The starting design was a nanobody with all three CDR loops and part of its framework set against a largely helical target, an excisionase family DNA binding domain-containing protein from Erysipelotrichales.

The target sequence: MAKKILLRASDVAEMLDVSISKAYKIIHEANEKLEKMNKLTIRGRIPYEYLNDILYFSESKVNKEDE

The starting nanobody: QVQLQESGGGLVQAGGSLRLSCAASGNTDIILSRGWYRQAPGKEREFVAAINILGNINYADSVKGRFTISRDNAKNTVYLQMNSLKPEDTAVYYCASNNGLYWGQGTQVTVSS

Co-folded model of the target and the binder:
């Protein structure tokens, strides 16, 4: 399986077993949050690492907060 | 926007049980995970338990075997069943979604000896 750094809606839909429409909503919301953090985004793409961060809680990430 | 509302906190004697609820409203389609953190006075907020859209469940070592996280997708609600409570479980318990992108206001749990 090829390693991907940026995921499309089809990748998100397959990974999460959700509709393509819901996958686009997920990507849109994620990119709005990243932009508020002054991070660069690509429309219709989500970083794999970011998606993984919001799927899996960890003790090392307990202090992440939005302003 | 996602809103998270905790309920079910209170005062309980050591050895007792409580069930916390976290109801979600608003744009719930983008919620991929929910979990519980807790913070005692003068301490850092610490992870308790989480569940995600894929069914992955994780617990802090300090609560394994005593706490159980579950969800009711029809009600958009996540539960934390807390059994065998100890005074050291006393804290404000916060519901969070998407690994801390959204937070509830917190509910107090106090365990007396």
């Amino acid at each position: 399986m090829a390693k991907k750094i940026l995921l499309r809606a089809s990748d998100v839909a397959e990974m999460l077993d959700v509709s393509i429409s819901k996958a686009y909503k997920i990507i849109h919301e994620a990119n709005e949050k990243l932009e508020k953090m002054n991070k660069l985004t690509i429309r219709g793409r989500i970083p794999y690492e970011y998606l993984n961060d919001i799927l899996y809680f960890s003790e090392s990430k307990v202090n992440k907060e939005d302003e | 926007q996602v809103q998270l509302q905790e309920s079910g906190g209170g005062l309980v004697q050591a050895g007792g049980s409580l069930r916390l609820s976290c109801a979600a409203s608003g744009n719930t389609d983008i919620i991929l995970s929910r979990g519980w953190y807790r913070q005692a006075p003068g301490k850092e907020r610490e992870f308790v338990a989480a569940i995600n859209i894929l069914g992955n469940i994780n617990y802090a070592d300090s609560v394994k075997g005593r706490f159980t996280i579950s969800r009711d997708n029809a009600k958009n609600t996540v539960y934390l069943q807390m059994n065998s409570l100890k005074p050291e479980d006393t804290a404000v318990y916060y519901c969070a979604s998407n690994n801390g992108l959204y937070w509830g206001q917190g509910t107090q749990v106090t365990v007396s000896s």

Every structure and outcome here came from computation, and none was measured at the bench. Numbering runs sequentially along each chain, without an antibody scheme.

In CDR1, the binder's L32 lay among the target's L16, I26, I54 and L55. The binder's S33, N52 and N99 hydrogen-bonded to the target backbone at I54, L55 and D53, respectively. The target's F57, in a loop, was surrounded by binder side chains, including framework residues Y37 and F47. Each variant's edits were made to the binder, starting from the running best, which at first was this design.

The first variant was R34->K in CDR1, and its predicted effect on target engagement was about nil. Arginine had only grazed the target's F57, and lysine did likewise, keeping the positive charge. The starting design stayed.

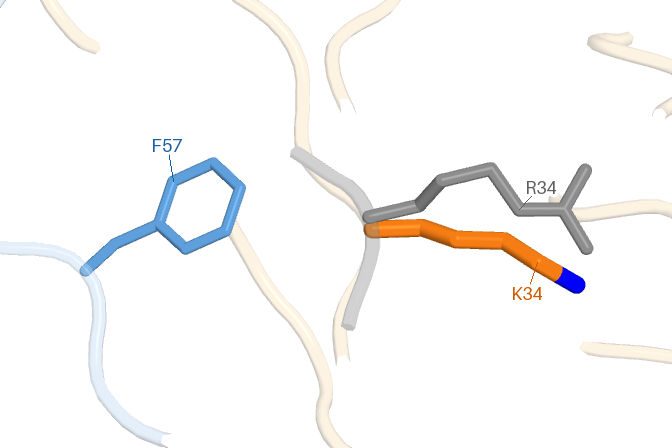
R34->K beside the target's F57, with the old side chain gray, the new one orange and target residues blue, as in all close-ups. Only one of the repeated predictions is pictured each time, with dashes for its possible hydrogen bonds; the text follows the consensus of the predictions, so the two can differ.

Upon D29->Q in CDR1, the complex was predicted to form about as readily. Aspartate had made salt bridges with the target's K22 and K25, whereas neutral glutamine lay against K25 and hydrogen-bonded to it. The charge seemed dispensable, but the edit was not kept.

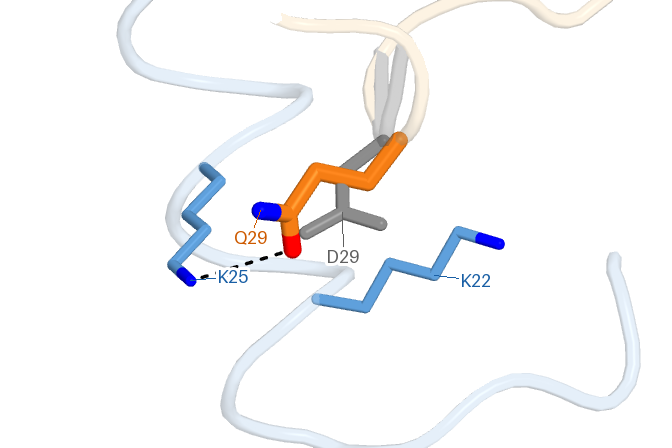
D29->Q with the target's K22 and K25.

For I30->T, next door, the computed verdict was neutral for binding. Threonine kept isoleucine's contacts with the target's K25 and E29 and added a hydrogen bond to E29. These charged neighbours apparently tolerated either kind of side chain, and I30 stayed.

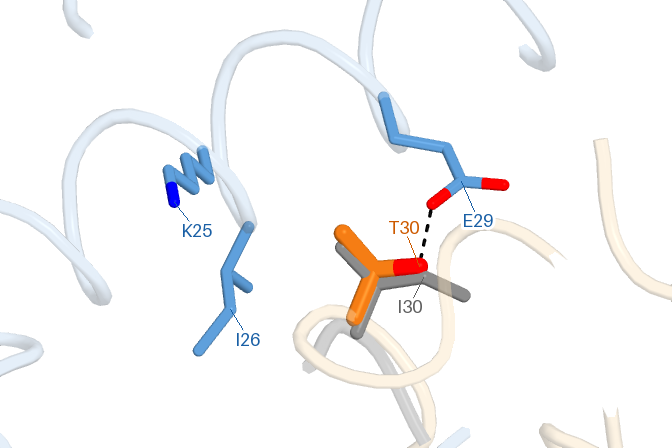
I30->T with the target's K25, I26 and E29.

Modelled next was N52->P in CDR2, and it appeared to impair binding severely. Asparagine had rested against the target's L55 and hydrogen-bonded to its backbone. Proline cannot donate such a bond, which may be why no reliable pose emerged. It was dropped.

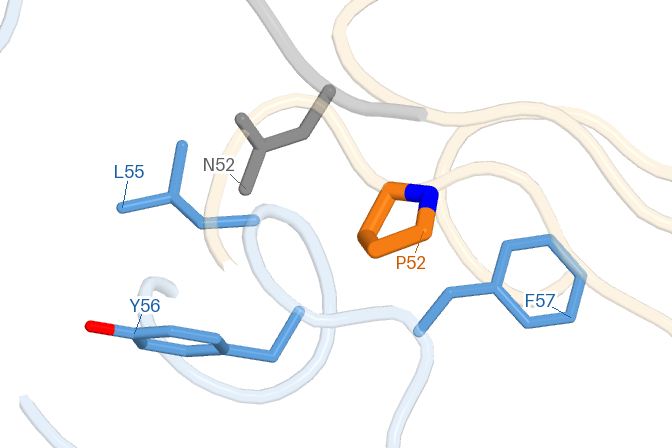
N52->P with the target's L55, Y56 and F57.

The binder with G35->L in CDR1 and N98->R in CDR3 was a far weaker predicted hit than the running best. G35 had skimmed the target's F57, and N98 had lain against its I54. Both edits added bulk, but with no dependable pose, this variant could not separate their effects. Neither was kept.

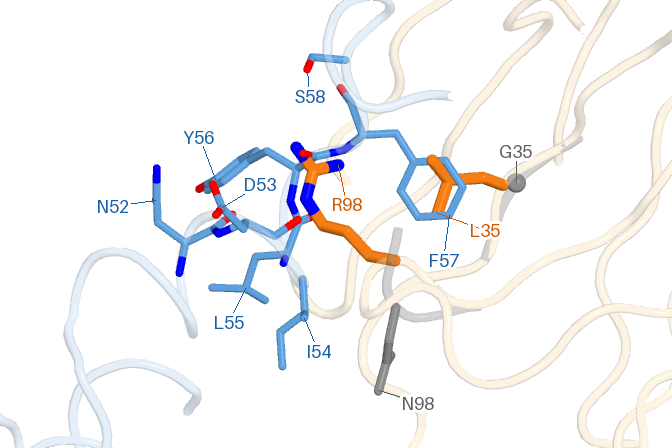
G35->L and N98->R laid onto the earlier design's pose, with target residues N52 through S58.

Once N98->R was introduced alone, the predicted interaction weakened sharply, again without a trustworthy pose. Placing a long, charged side chain beside the target's I54 was therefore enough for a large loss, leaving the effect of G35->L unknown. Asparagine stayed.

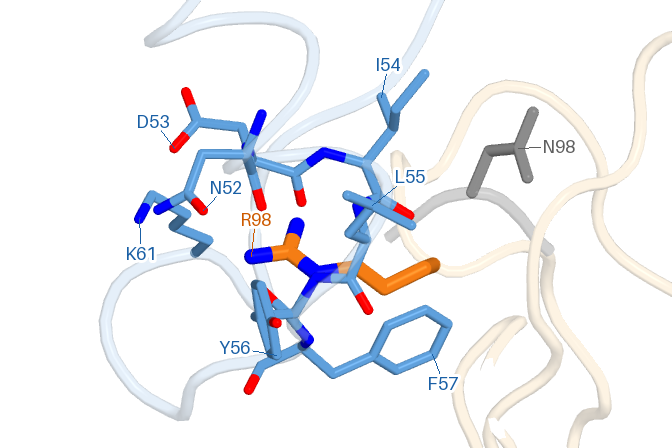
N98->R laid onto the earlier design's pose, with target residues N52 through F57 and K61.

With N98->L, predicted engagement fell far below the running best. Leucine might seem a natural partner for the target's I54, yet the binder could not be placed with confidence. Since arginine also fared badly, asparagine's compact polar group may have helped shape CDR3, and it was retained.

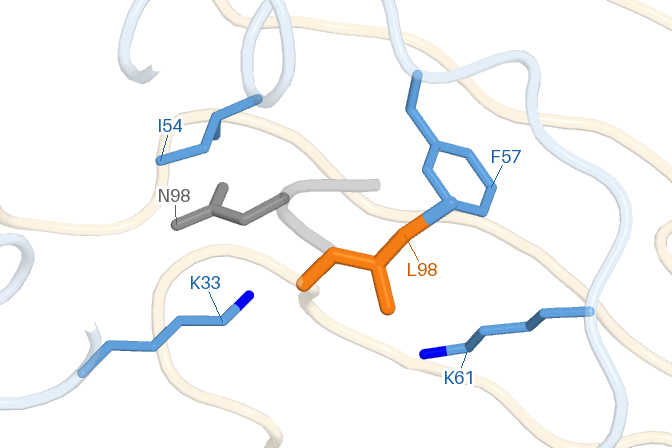
N98->L with the target's K33, I54, F57 and K61.

Upon A96->S in CDR3, the complex was predicted to form more readily. Serine, still small, met the target's F57 just as alanine had. Elsewhere, the binder's D29 lost its salt bridge to the target's K22, and its F47 lost touch with E59. The contacts did not explain the gain, but this became the running best.

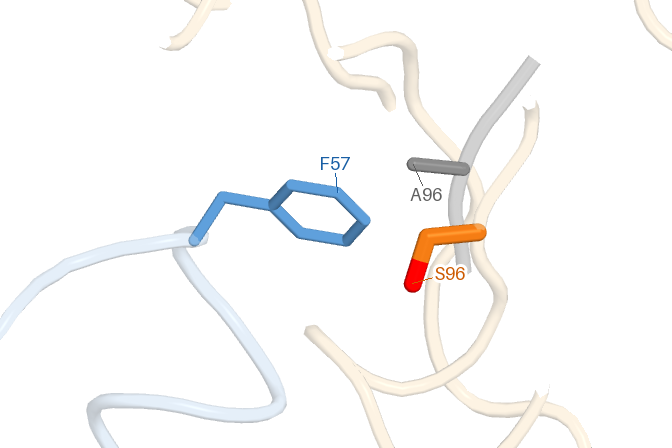
A96->S with the target's F57.

For G35->F with I53->V in CDR2, the computed verdict was strongly destabilizing for binding. Phenylalanine reached the target's Y56 and F57, but the binder's S33, A50 and S96 all lost contact with F57. Valine merely brushed the target's L16, as isoleucine had, along with L55. Crowding around F57 was a plausible cause, though neither edit was tested alone. Both were discarded.

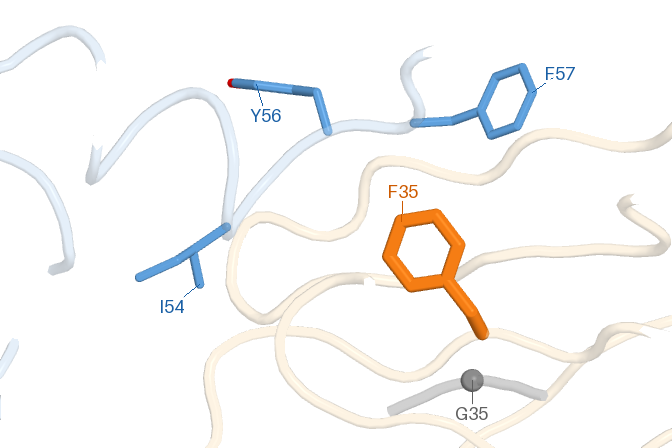
G35->F with the target's I54, Y56 and F57.

The next model combined S33->G in CDR1 with Y102->R in CDR3, and binding appeared greatly impaired. Serine had bonded to the target's I54 backbone and touched L55 and F57, while tyrosine had hydrogen-bonded to its E29. No credible pose remained, and the loss could not be assigned to either edit. The pair was set aside.

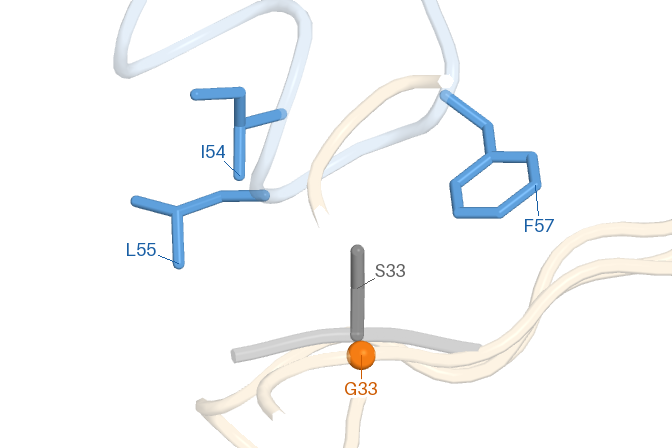
S33->G laid onto the earlier design's pose, with the target's I54, L55 and F57.

The binder with A50->Q in CDR2 was a predicted hit comparable to the running best. Alanine had sat against the target's F57, and glutamine instead hydrogen-bonded to that residue's backbone. The pose shifted, with the binder's L32 and S33 losing the target's L55, and S33 also losing F57. Gains and losses may have cancelled, and A50 stayed.

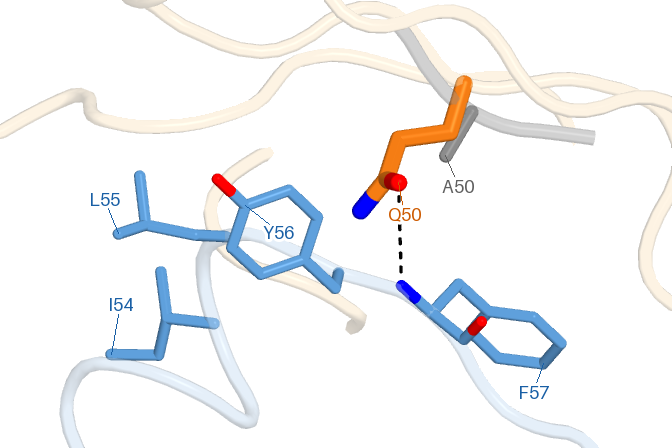
A50->Q with target residues I54 through F57.

Once N52->D was introduced, the modelled interaction weakened greatly. Aspartate still touched the target's L55, but the backbone hydrogen bond vanished, the pose moved, and the binder's N56 left the target's Y56. Aspartate has nearly asparagine's shape but lacks its donor group, which pointed to that bond as important. The edit was dropped.

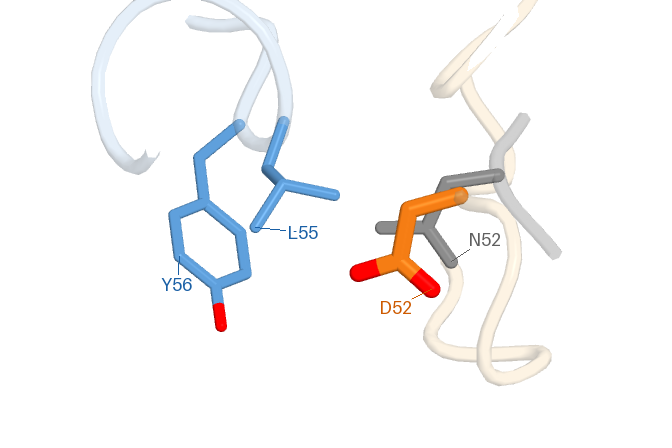
N52->D with the target's L55 and Y56.

The predicted effect of N52->F was a steep drop in engagement, with no convincing pose. Like proline and aspartate, phenylalanine has no side-chain donor for the target's L55 backbone, a plausible common cause. Asparagine again stayed.

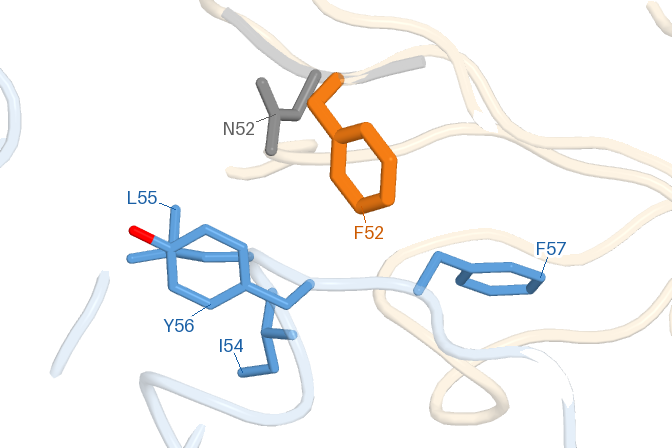
N52->F with target residues I54 through F57.

Upon L32->N, the complex was predicted to form far less readily, and its arrangement became uncertain. Leucine had occupied the hydrophobic patch of the target's L16, I26, I54 and L55, where a polar amide would probably shed water without finding good partners. The edit was not kept.

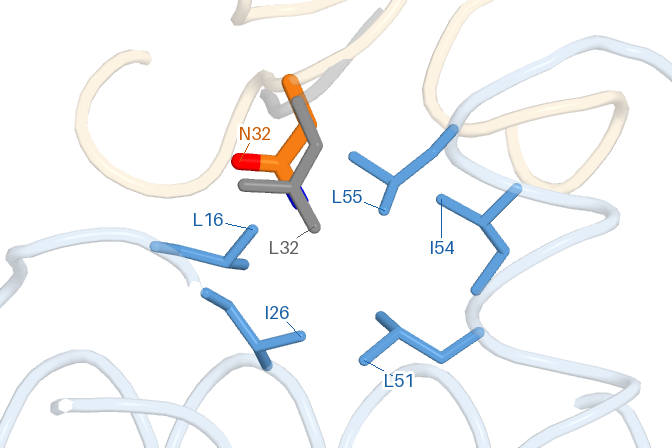
L32->N laid onto the earlier design's pose, with the target's L16, I26, L51, I54 and L55.

For R34->M, the computed verdict was stabilizing for binding. Methionine had only the same glancing contact with the target's F57, so contacts offered no explanation. Since lysine had made little difference, removing the positive charge may have helped. The edit joined A96->S in the running best.

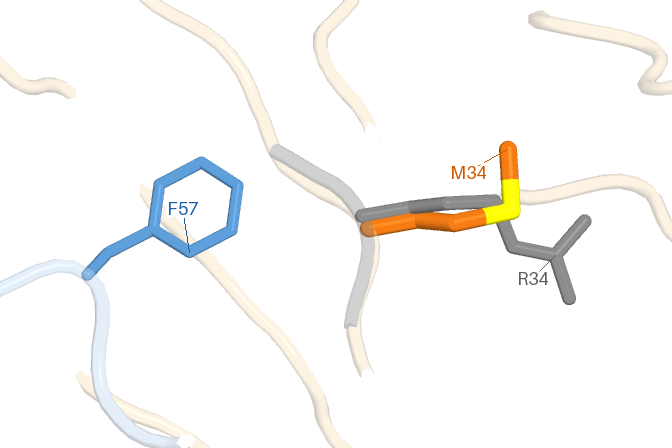
R34->M with the target's F57.

Then L32->I was modelled with L101->W in CDR3, and together they appeared to enhance binding. Isoleucine kept leucine's hydrophobic partners. Tryptophan kept the contacts with the target's E29, K33 and I54, reached A30 and hydrogen-bonded to Y50. The binder's N56 also gained a hydrogen bond to the target's Y56, while its G100 lost one to K33. A broad ring with a donor plausibly suited this partly polar surface, but neither edit was isolated. Both were carried forward.

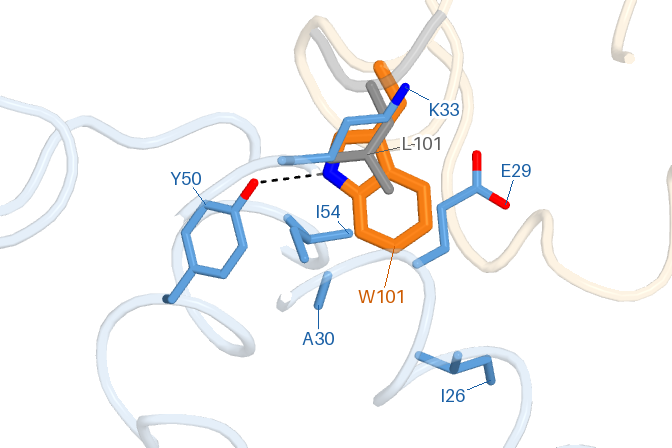
L101->W with the target's I26, E29, A30, K33, Y50 and I54.

The binder with I32->W was a much weaker predicted hit than the running best. Tryptophan extended to the target's V12 and L51 but gave up I54. The binder's I30 also lost the target's I26, and its N56 lost the bond to Y56. The ring was probably too large to sit there without disturbing its neighbours, and isoleucine stayed.

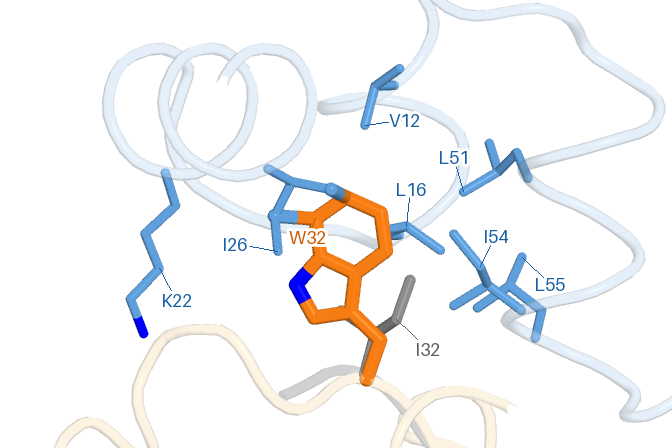
I32->W with the target's V12, L16, K22, I26, L51, I54 and L55.

Once S33->W and A50->I were introduced, the predicted interaction weakened markedly. Tryptophan kept the bond to the target's I54 backbone but lost L55, and both new residues touched F57. The binder's I32 lost the target's I26, and its N56 parted from Y56. Added bulk may have strained the fit, though the two contributions could not be separated. Neither edit was kept.

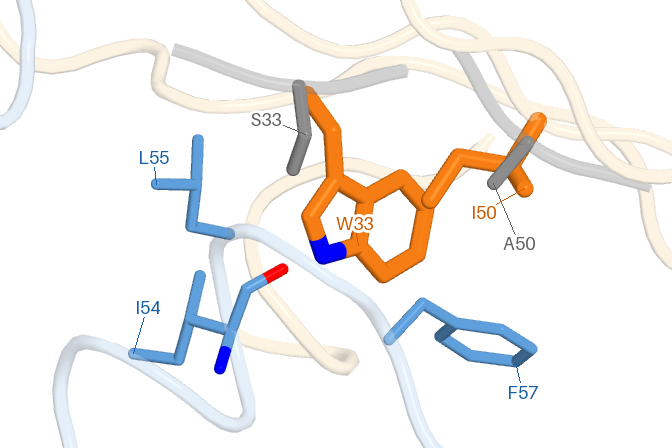
S33->W and A50->I with the target's I54, L55 and F57.

With S33->P, predicted engagement was greatly reduced, and no pose could be trusted. Proline lacks both serine's hydroxyl and a backbone NH, so it could not donate a hydrogen bond to the target's I54, and it may also have distorted CDR1. Serine stayed.

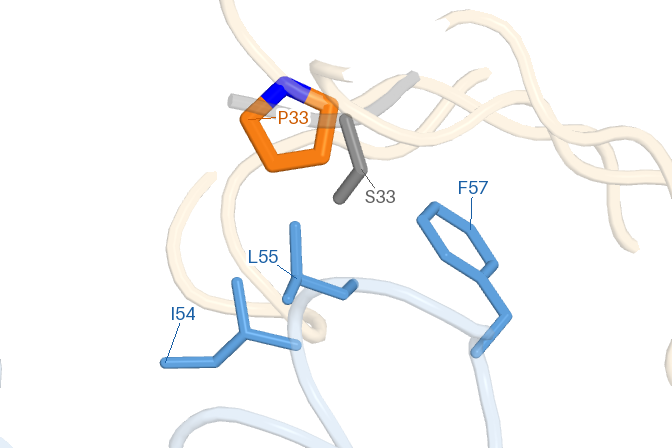
S33->P laid onto the earlier design's pose, with the target's I54, L55 and F57.

The best design overall therefore carried L32->I, R34->M, A96->S and L101->W. It was predicted to bind far better than the start, with a confidently modelled interface.

Its sequence: QVQLQESGGGLVQAGGSLRLSCAASGNTDIIISMGWYRQAPGKEREFVAAINILGNINYADSVKGRFTISRDNAKNTVYLQMNSLKPEDTAVYYCSSNNGWYWGQGTQVTVSS

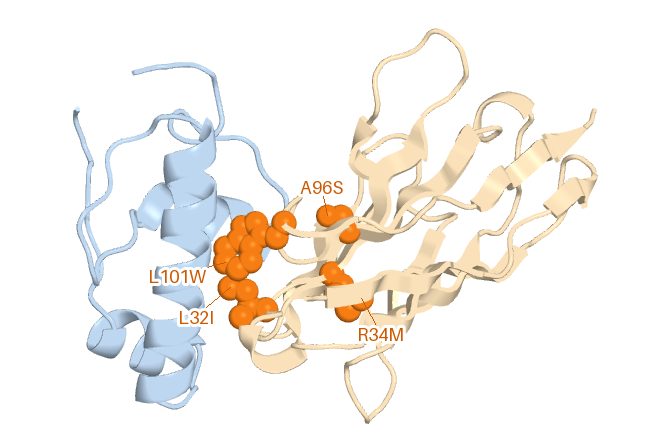
The whole final complex, with the target pale blue, the binder pale orange and side chains that differ from the start as orange spheres.

Against this target, the predictions favored a medium-sized aliphatic residue at binder position 32, facing the target's L16, I26, I54 and L55. They also favored hydrogen bonds to the target backbone from the binder's S33, N52 and N99, with asparagine retained at 98. Around the target's F57, the preferred arrangement combined the binder's aromatic Y37 and F47 with small residues at 33, 35, 50 and 96, although glutamine was tolerated at 50. Methionine was preferred to a positive charge at 34, and tryptophan at 101, together with isoleucine at 32, suited the target's helical surface. Binder positions 29 and 30 accepted the polar substitutions tried.

The predictions argued against asparagine or tryptophan at 32, proline at 33, losing the donor at 52, arginine or leucine at 98 and, less certainly because those edits came in pairs, added bulk around the target's F57.